Nanobody substitutions against a Bacillales GNAT family protein

The target is a GNAT family protein from Bacillales, possibly a single domain of it: MHPDYWGKGIATEVANLLVNFGFKELHLHRIYATCDPRNIGSAKVLNKVGMTQEGRLRDALLIKDGWRDSLVFGILQHEWELTSS

The starting nanobody, numbered sequentially rather than by an antibody scheme: QVQLVESGGGLVQAGGSLRLSCAASGSIAGAYSVGWYRQAPGKQRELVAAIYLGFLFLYADSVKGRFTLSRDNAKNTVYLQMNSLKPEDTAVYYCNVGDERSYWGQGTQVTVSS

Predicted complex (target, then binder):
């Protein structure tokens, strides 16, 4: 049994609520997220909430066993409005 | 319960930098959200920067490009690097950690003189 599928569904719902909160209540113009390129699950969640991959930052995060790249995803307020009608 | 203690505030000239730290008394690795809010006198508390779910970053438009939120789970500490400070950034800065409950620190004063 792979609970990651259930976690991905719940994570997507929570991420959608947070994106909605950021745009609707906080009136932000842009929201962004980062994830490790090896974390396919997180990247799928970011895509499902309507974010666009904007790049890959090399050696963006230092952790215990070395430097890691970060994928960068973003969503703009007007993009959110088109998908949240 | 988690107790949060902010430090690193103070008086700084416009254009300067400060690094705020928030030490947590317990683990914050499983928190749904960690971040910083600020409140100027007579104003409502507003979001400065927060990380949700460990990867979703919300920054107020007024601080984007100048402030960077980070954390060190091994030290149970959240940081806010504030560069290119402006007088408008003058406020009390509060650390916030959310899981099943919302925890707030006592705040640290940041004053930016022109």
């Amino acid at each position: 049994m792979h609970p990651d599928y259930w976690g991905k569904g719940i994570a997507t719902e929570v991420a959608n609520l947070l994106v909605n909160f950021g745009f609707k209540e906080l009136h932000l113009h842009r929201i962004y997220a980062t994830c490790d390129p090896r974390n396919i699950g997180s990247a799928k969640v970011l895509n499902k909430v309507g974010m666009t991959q904007e790049g890959r930052l090399r050696d963006a995060l230092l952790i215990k066993d070395g430097w890691r790249d970060s994928l960068v995803f973003g969503i703009l307020q007007h993009e959110w409005e088109l998908t949240s009608s | 319960q988690v107790q949060l203690v902010e430090s690193g505030g103070g008086l700084v000239q416009a254009g300067g930098s400060l690094r705020l730290s928030c030490a947590a008394s317990g683990s914050i690795a499983g928190a749904y959200s960690v971040g910083w809010y600020r409140q100027a006198p007579g104003k409502q508390r507003e979001l400065v920067a927060a990380i949700y779910l460990g990867f979703l970053f919300l920054y107020a438009d007024s601080v984007k490009g100048r402030f960077t939120l980070s954390r060190d789970n091994a030290k149970n500490t959240v940081y806010l690097q504030m560069n290119s400070l402006k007088p408008e950034d003058t406020a009390v800065y509060y650390c916030n950690v959310g899981d099943e409950r919302s925890y707030w620190g006592q705040g640290t004063q940041v004053t930016v003189s022109s």

All structures, and all verdicts on whether a change helps, harms or preserves binding, are computed rather than measured.

F57H is predicted to be favorable for binding the target. In the binder's CDR2, Phe57 rests against target Tyr32 and Thr34, with a backbone hydrogen bond to that tyrosine. His57 keeps the interactions with Tyr32, touches target Ala33 and hydrogen-bonds to Thr34. A ring with polar atoms may suit this strand, which offers both a flat surface and a hydroxyl group. The substitution is carried forward.

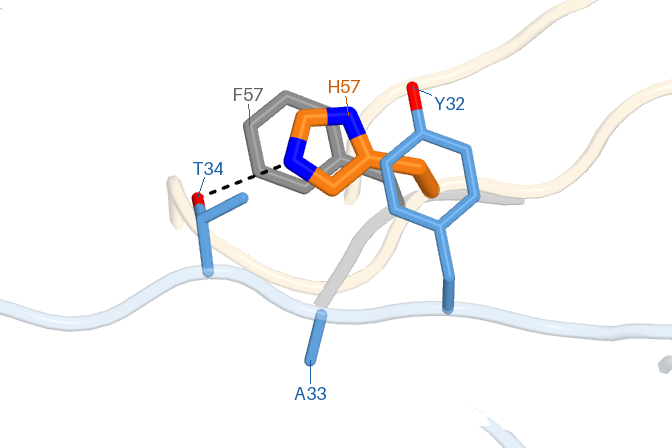
F57H, with the old side chain in gray, the new one in orange and target Tyr32, Ala33 and Thr34 in blue. Each close-up shows one of several predicted models, with close polar atoms joined by dashes; some don't hold up in repeat predictions, and the text doesn't count them.

After H57V, the predicted affinity is much lower than that of the best design so far. The mutant cannot be placed reliably on the target, so its contacts are unknown. Valine is short and branched, and probably cannot lie along target Tyr32 as a ring does. His57 stays.

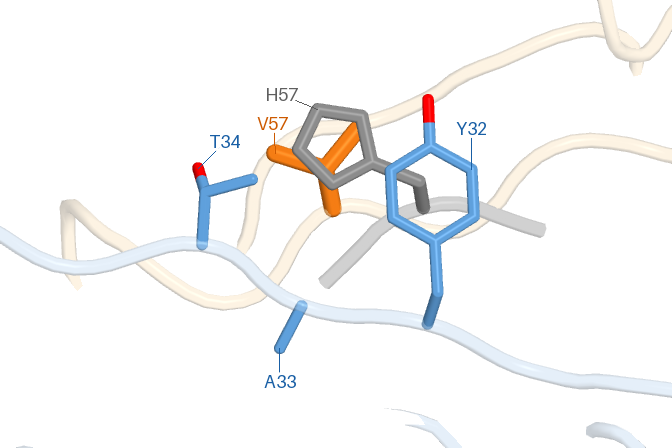
H57V beside target Tyr32, Ala33 and Thr34.

Following Y52R, the target is expected to be bound less well than by the best design so far. Tyr52 in CDR2 leans on Leu18 of a target helix, whereas the arginine mutant has no dependable binding geometry. A flexible, charged side chain is plausibly a poor partner for leucine. Tyr52 is retained.

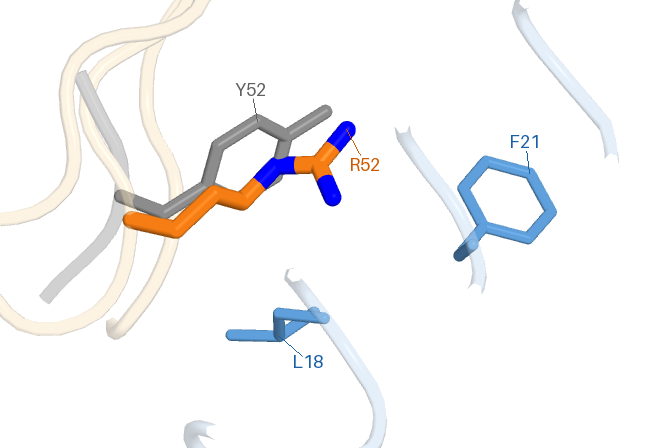
Y52R with target Leu18 and Phe21.

Following Y32F, the modelled complex shows improved binding. The binder's own Tyr32, in CDR1, has no consistent contact with the target. Phe32 reaches target Leu18, and binder Leu53 gains a contact with target Pro3. Removing the hydroxyl may let the ring settle against the nonpolar face of the helix. This mutant becomes the best design so far.

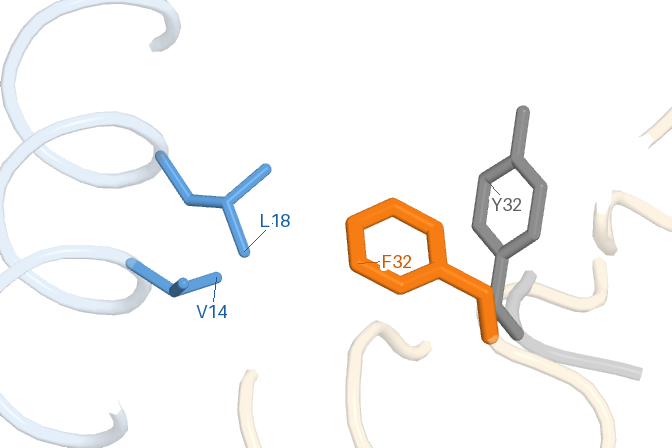
Binder substitution Y32F near target Val14 and Leu18.

F32L is computed to be strongly unfavorable. Binder Leu32 touches target Met1 instead of Leu18, and the contact between binder Leu53 and target Pro3 disappears. Being hydrophobic is apparently not enough here, and the reach or flatness of the ring may matter too. Phe32 is kept.

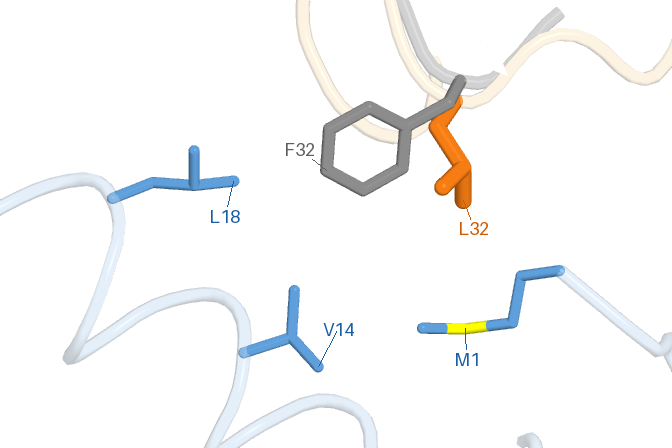
F32L with target Met1, Val14 and Leu18.

After L56Y, the expected affinity is far lower. Leu56 in CDR2 sits among target Leu18, Val19, Ile31 and Met51, a nonpolar cluster where helix meets strands. No trustworthy complex emerges for the mutant. Tyrosine is probably too long or too polar for that space, and the design keeps Leu56.

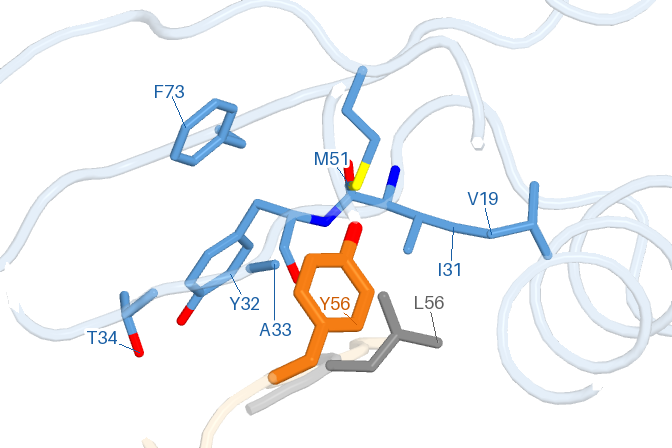
L56Y laid onto the earlier design's pose, among target Val19, Ile31, Met51 and Phe73.

With L58Y, the target is predicted to be bound much more weakly than by the best design so far. Leu58 in CDR2 contacts target Leu28 and Ile31, while the mutant's placement is uncertain. Either the larger ring or its hydroxyl could be responsible, and this mutant alone cannot distinguish them. The substitution is dropped.

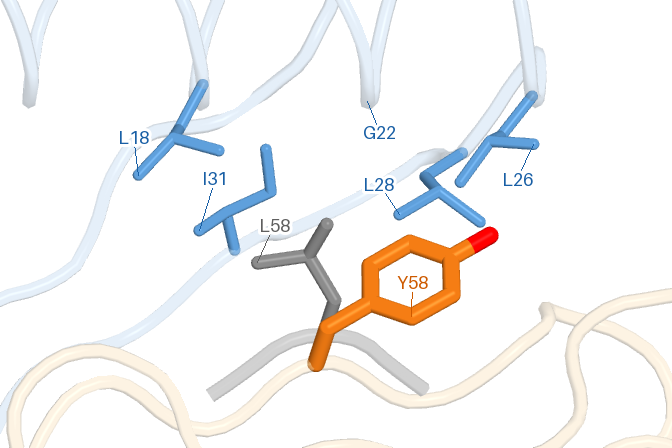
L58Y superimposed on the earlier design's pose, with target Leu18, Gly22, Leu26, Leu28 and Ile31.

Following L58R, the complex shows severely impaired binding in the prediction. The mutant gives no reliable structure to compare with the leucine's packing against target Leu28 and Ile31. Burying a charge among such nonpolar side chains is generally costly, which is a likely explanation. Arginine is not adopted.

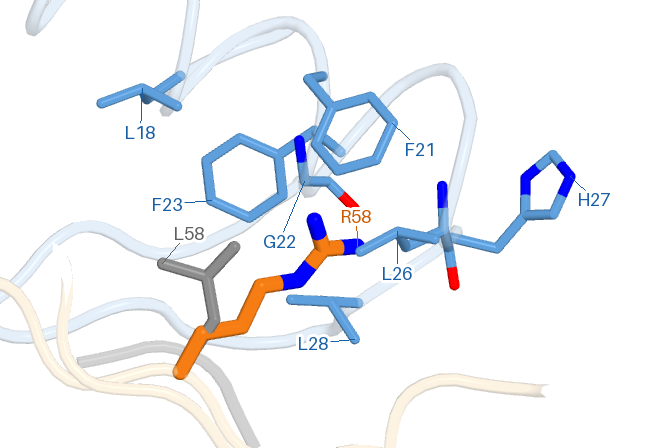
L58R laid onto the earlier design's pose, near target Leu18, Phe21, Gly22, Leu26 and Leu28.

G30D+F55W+L58F is predicted to be favorable. Binder position 30, in CDR1, makes no lasting contact as either glycine or aspartate. In CDR2, Trp55 keeps the backbone hydrogen bond to target Thr34 and the contact with target Leu46 that Phe55 makes, and adds target Ala33. Binder Phe58 still touches target Leu28 and Ile31 but also reaches Leu18, Gly22 and Leu26. Meanwhile binder Leu53 loses target Pro3, and binder Leu56 loses target Met51. The larger rings may fill the site more completely, although this mutant cannot assign the gain to any one substitution. All three are carried forward.

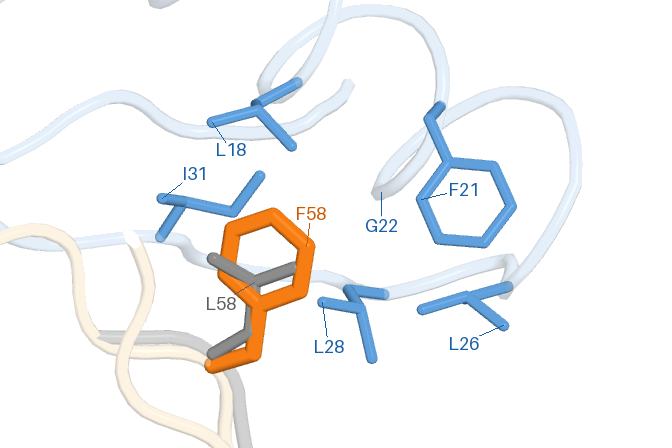
L58F among target Leu18, Phe21, Gly22, Leu26, Leu28 and Ile31.

After Y52F+H57N+F58Y, the computed affinity is far below that of the best design so far. The original side chains meet the target at Leu18 (binder Tyr52), at Tyr32 and Ala33 (binder His57), and in the hollow around Gly22 (binder Phe58). The mutant has no well-defined position on the target. Losing the ring at 57 and adding a hydroxyl at 58 are both plausible causes, but the three changes are confounded here. None is kept.

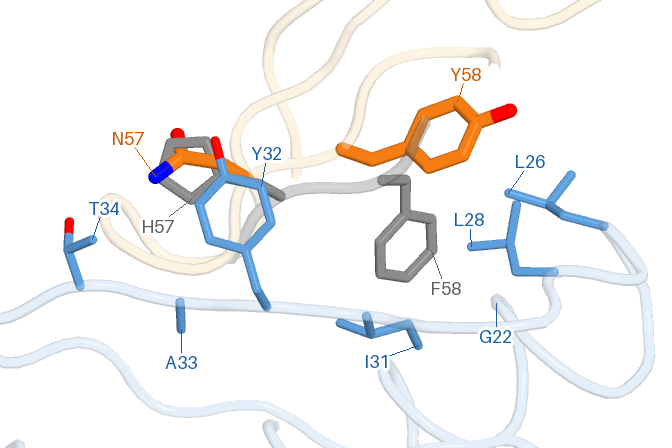
F58Y and H57N with target Gly22, Leu26, Leu28, Ile31, Tyr32 and Thr34.

Following L53W, the target is expected to be held less tightly than by the best design so far. Leu53 in CDR2 lies against target Val14 and Leu18. Trp53 keeps Val14 but exchanges Leu18 for target Ala11, which suggests that the bulky indole cannot occupy the same spot on the helix. Leu53 stays.

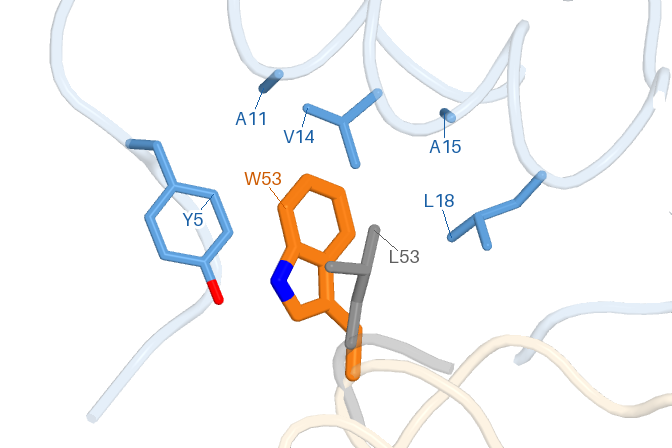
L53W with target Tyr5, Ala11, Val14, Ala15 and Leu18.

With W55T, the modelled complex shows impaired binding. Binder Thr55 preserves the backbone hydrogen bond to target Thr34 and the contact with Leu46, but touches target Trp6 in place of Ala33. Binder Leu56 also loses target Ile31. The backbone bond survives, so the loss probably comes from poorer packing around a small polar side chain. Trp55 is retained.

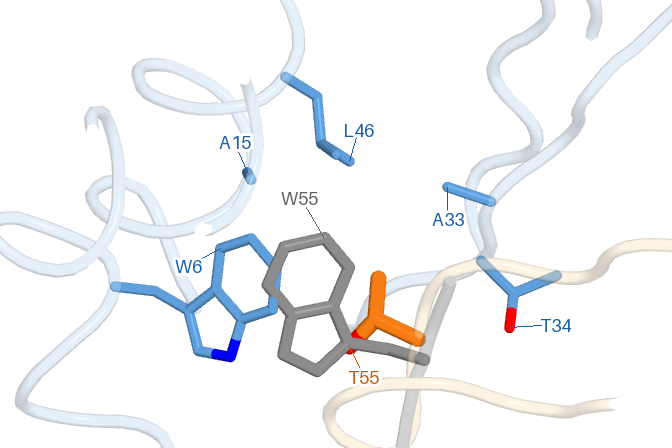
W55T with target Trp6, Ala15, Ala33, Thr34 and Leu46.

H57Y has essentially no predicted effect on binding. In the best design so far, binder His57 touches target Tyr32 and Ala33, and no longer shows its hydrogen bond to Thr34. Tyr57 gives up Ala33 but keeps both the packing and the backbone bond with target Tyr32, which may be what matters most at this position. With nothing gained, His57 stays.

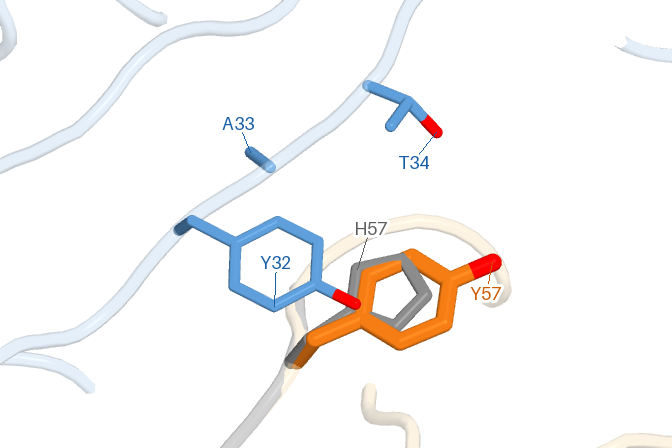
H57Y beside target Tyr32, Ala33 and Thr34.

After L56H, the predicted affinity drops steeply. Binder Leu56 is tucked against target Leu18 and Ile31, and the mutant yields no credible bound arrangement. As with tyrosine at this position, a rigid, partly polar ring seems ill suited to a space lined with aliphatic side chains. Leu56 is kept.

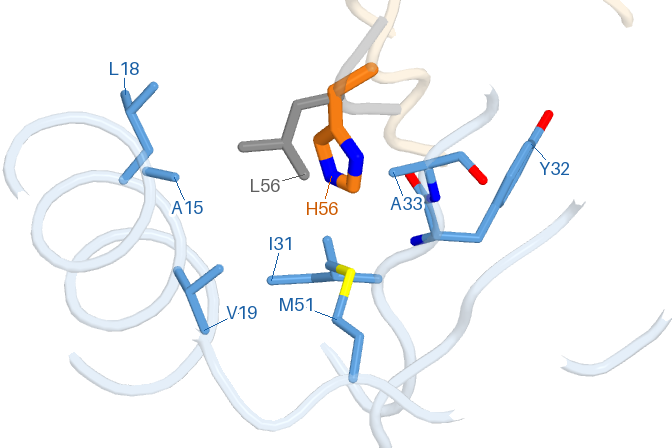
L56H superimposed on the earlier design's pose, among target Ala15, Leu18, Val19, Ile31 and Met51.

Following F58L, the target is predicted to be bound more weakly than by the best design so far. Binder Leu58 reaches only target Leu28 and Ile31, giving up the ring's contacts with Leu18, Gly22 and Leu26. This reversal isolates one part of G30D+F55W+L58F and indicates that Phe58 contributes in its own right, probably by bridging the target's helix, loop and strand. Phe58 stays.

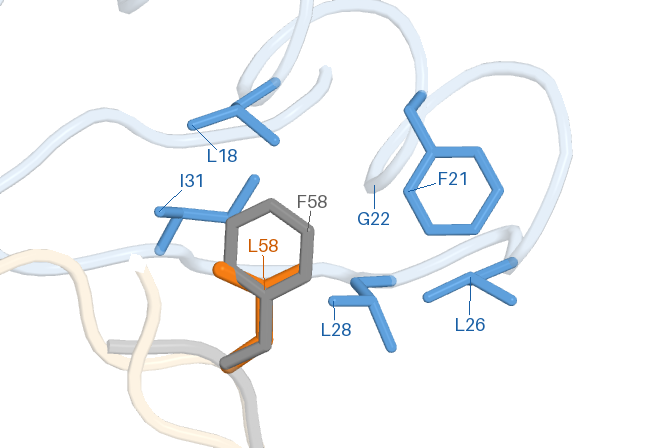
F58L among target Leu18, Phe21, Gly22, Leu26, Leu28 and Ile31.

With F58Y, the complex is computed to show greatly impaired binding. The mutant cannot be positioned with any certainty, although it differs only by a hydroxyl. The hollow formed by target Leu18, Gly22, Leu26, Leu28 and Ile31 accepts a phenyl ring, so it likely lacks room or a partner for that polar group. This agrees with L58Y, and could by itself account for the result of Y52F+H57N+F58Y. The substitution is dropped.

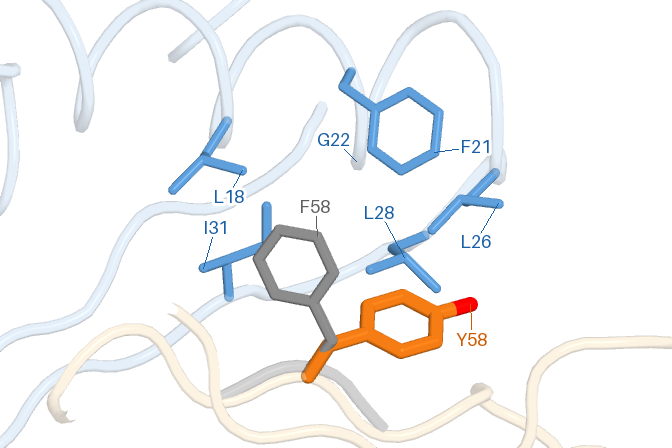
F58Y laid onto the earlier design's pose, with target Leu18, Phe21, Gly22, Leu26, Leu28 and Ile31.

Y52F on its own is predicted to be about neutral. Binder Phe52 rests on target Leu18 just as Tyr52 does. Taken with Y52R, this suggests that the ring does the work and the hydroxyl is dispensable. The best design so far keeps Tyr52.

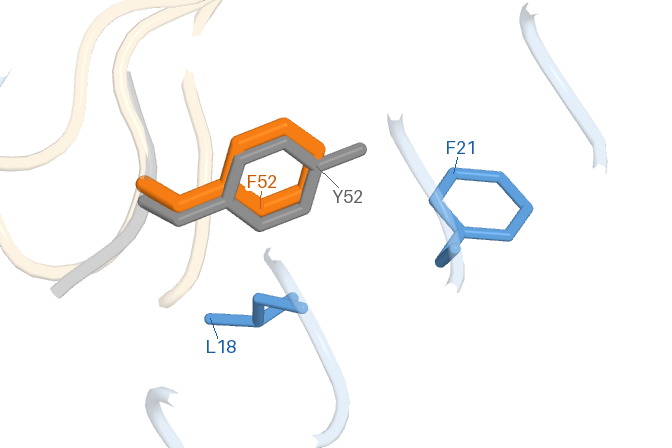
Y52F with target Leu18 and Phe21.

After H57W, the expected affinity is about the same. Binder Trp57 maintains the backbone bond and packing with target Tyr32, loses Ala33 and forms a hydrogen bond to target Thr34. That bond brings no evident net gain, and the position appears to tolerate rings of quite different sizes. His57 is retained.

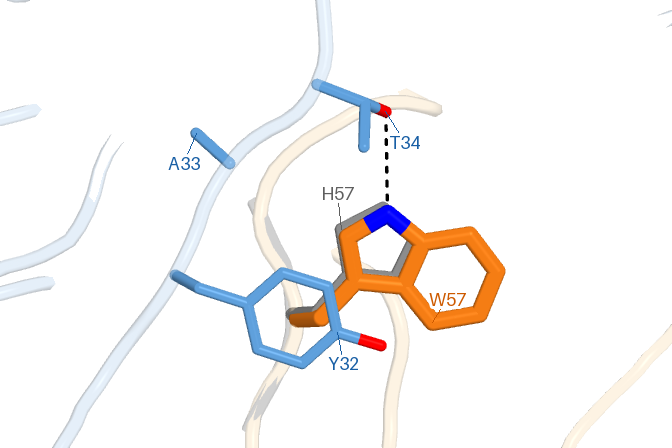
H57W beside target Tyr32, Ala33 and Thr34.

Following Y52F+W55F+F58I, the target is predicted to be bound far less well than by the best design so far. Binder Phe52 still contacts target Leu18. Binder Phe55 keeps the backbone bond to target Thr34 and the contact with Leu46, while trading Ala33 for Val45. Binder Ile58 only grazes target Leu18, Leu26, Leu28 and Ile31. Elsewhere, binder Phe32, Leu53 and Leu56 gain target Trp6, Ala15 and Met51 respectively, and binder framework residue Asp61 stops packing against target His29. Loose packing at 58 is a reasonable suspect given F58L, but the substitutions' shares cannot be separated. None is carried forward.

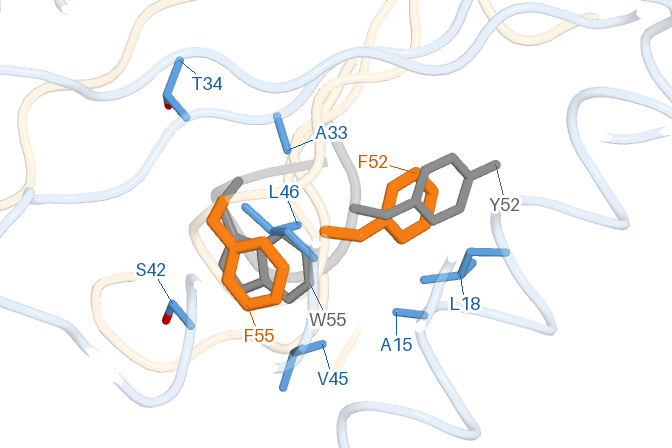
W55F and Y52F with target Leu18, Ala33, Thr34, Val45 and Leu46.

The best design overall is G30D+Y32F+F55W+F57H+L58F, which has a confidently modelled interface and is predicted to bind far better than the starting nanobody: QVQLVESGGGLVQAGGSLRLSCAASGSIADAFSVGWYRQAPGKQRELVAAIYLGWLHFYADSVKGRFTLSRDNAKNTVYLQMNSLKPEDTAVYYCNVGDERSYWGQGTQVTVSS

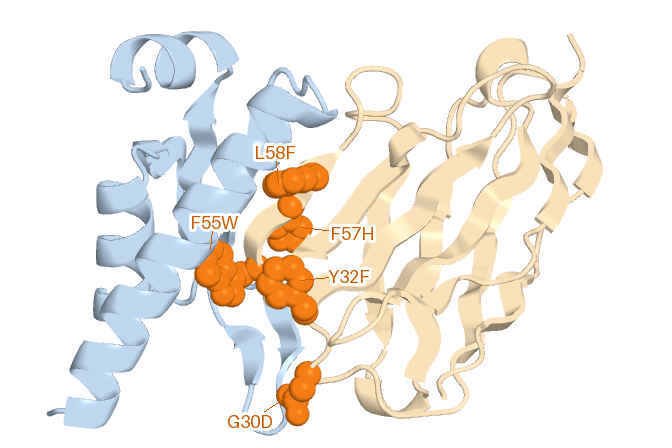
The whole final complex, with the target in pale blue, the binder in pale orange and the side chains that differ from the start as orange spheres.

The predictions favor a binder whose CDR2 does two jobs. It pairs with a target strand through backbone hydrogen bonds, from binder position 55 to target Thr34 and from binder position 57 to target Tyr32. It also covers the neighboring hydrophobic surface around target Leu18, with help from CDR1. Binder Tyr59 against target Tyr32 and binder Asp61 against target His29 complete the interface, though neither is tested by substitution.

On the binder, the predictions favor phenylalanine at 58, large enough to span the hollow beside target Gly22 and entirely nonpolar, and leucine at 56 and 53. Position 32 does best with phenylalanine, and 52 takes tyrosine or phenylalanine about equally. At 57, histidine, tyrosine and tryptophan, all rings with a polar group, fare alike. At 55, tryptophan is preferred to threonine, although its advantage over phenylalanine is not isolated, and neither is any benefit of Asp30.

The binder changes to avoid, by these predictions, are arginine at 52 or 58, tyrosine at 58, polar rings at 56 and tryptophan at 53, along with replacing the rings at 32, 55, 57 or 58 with smaller nonaromatic side chains.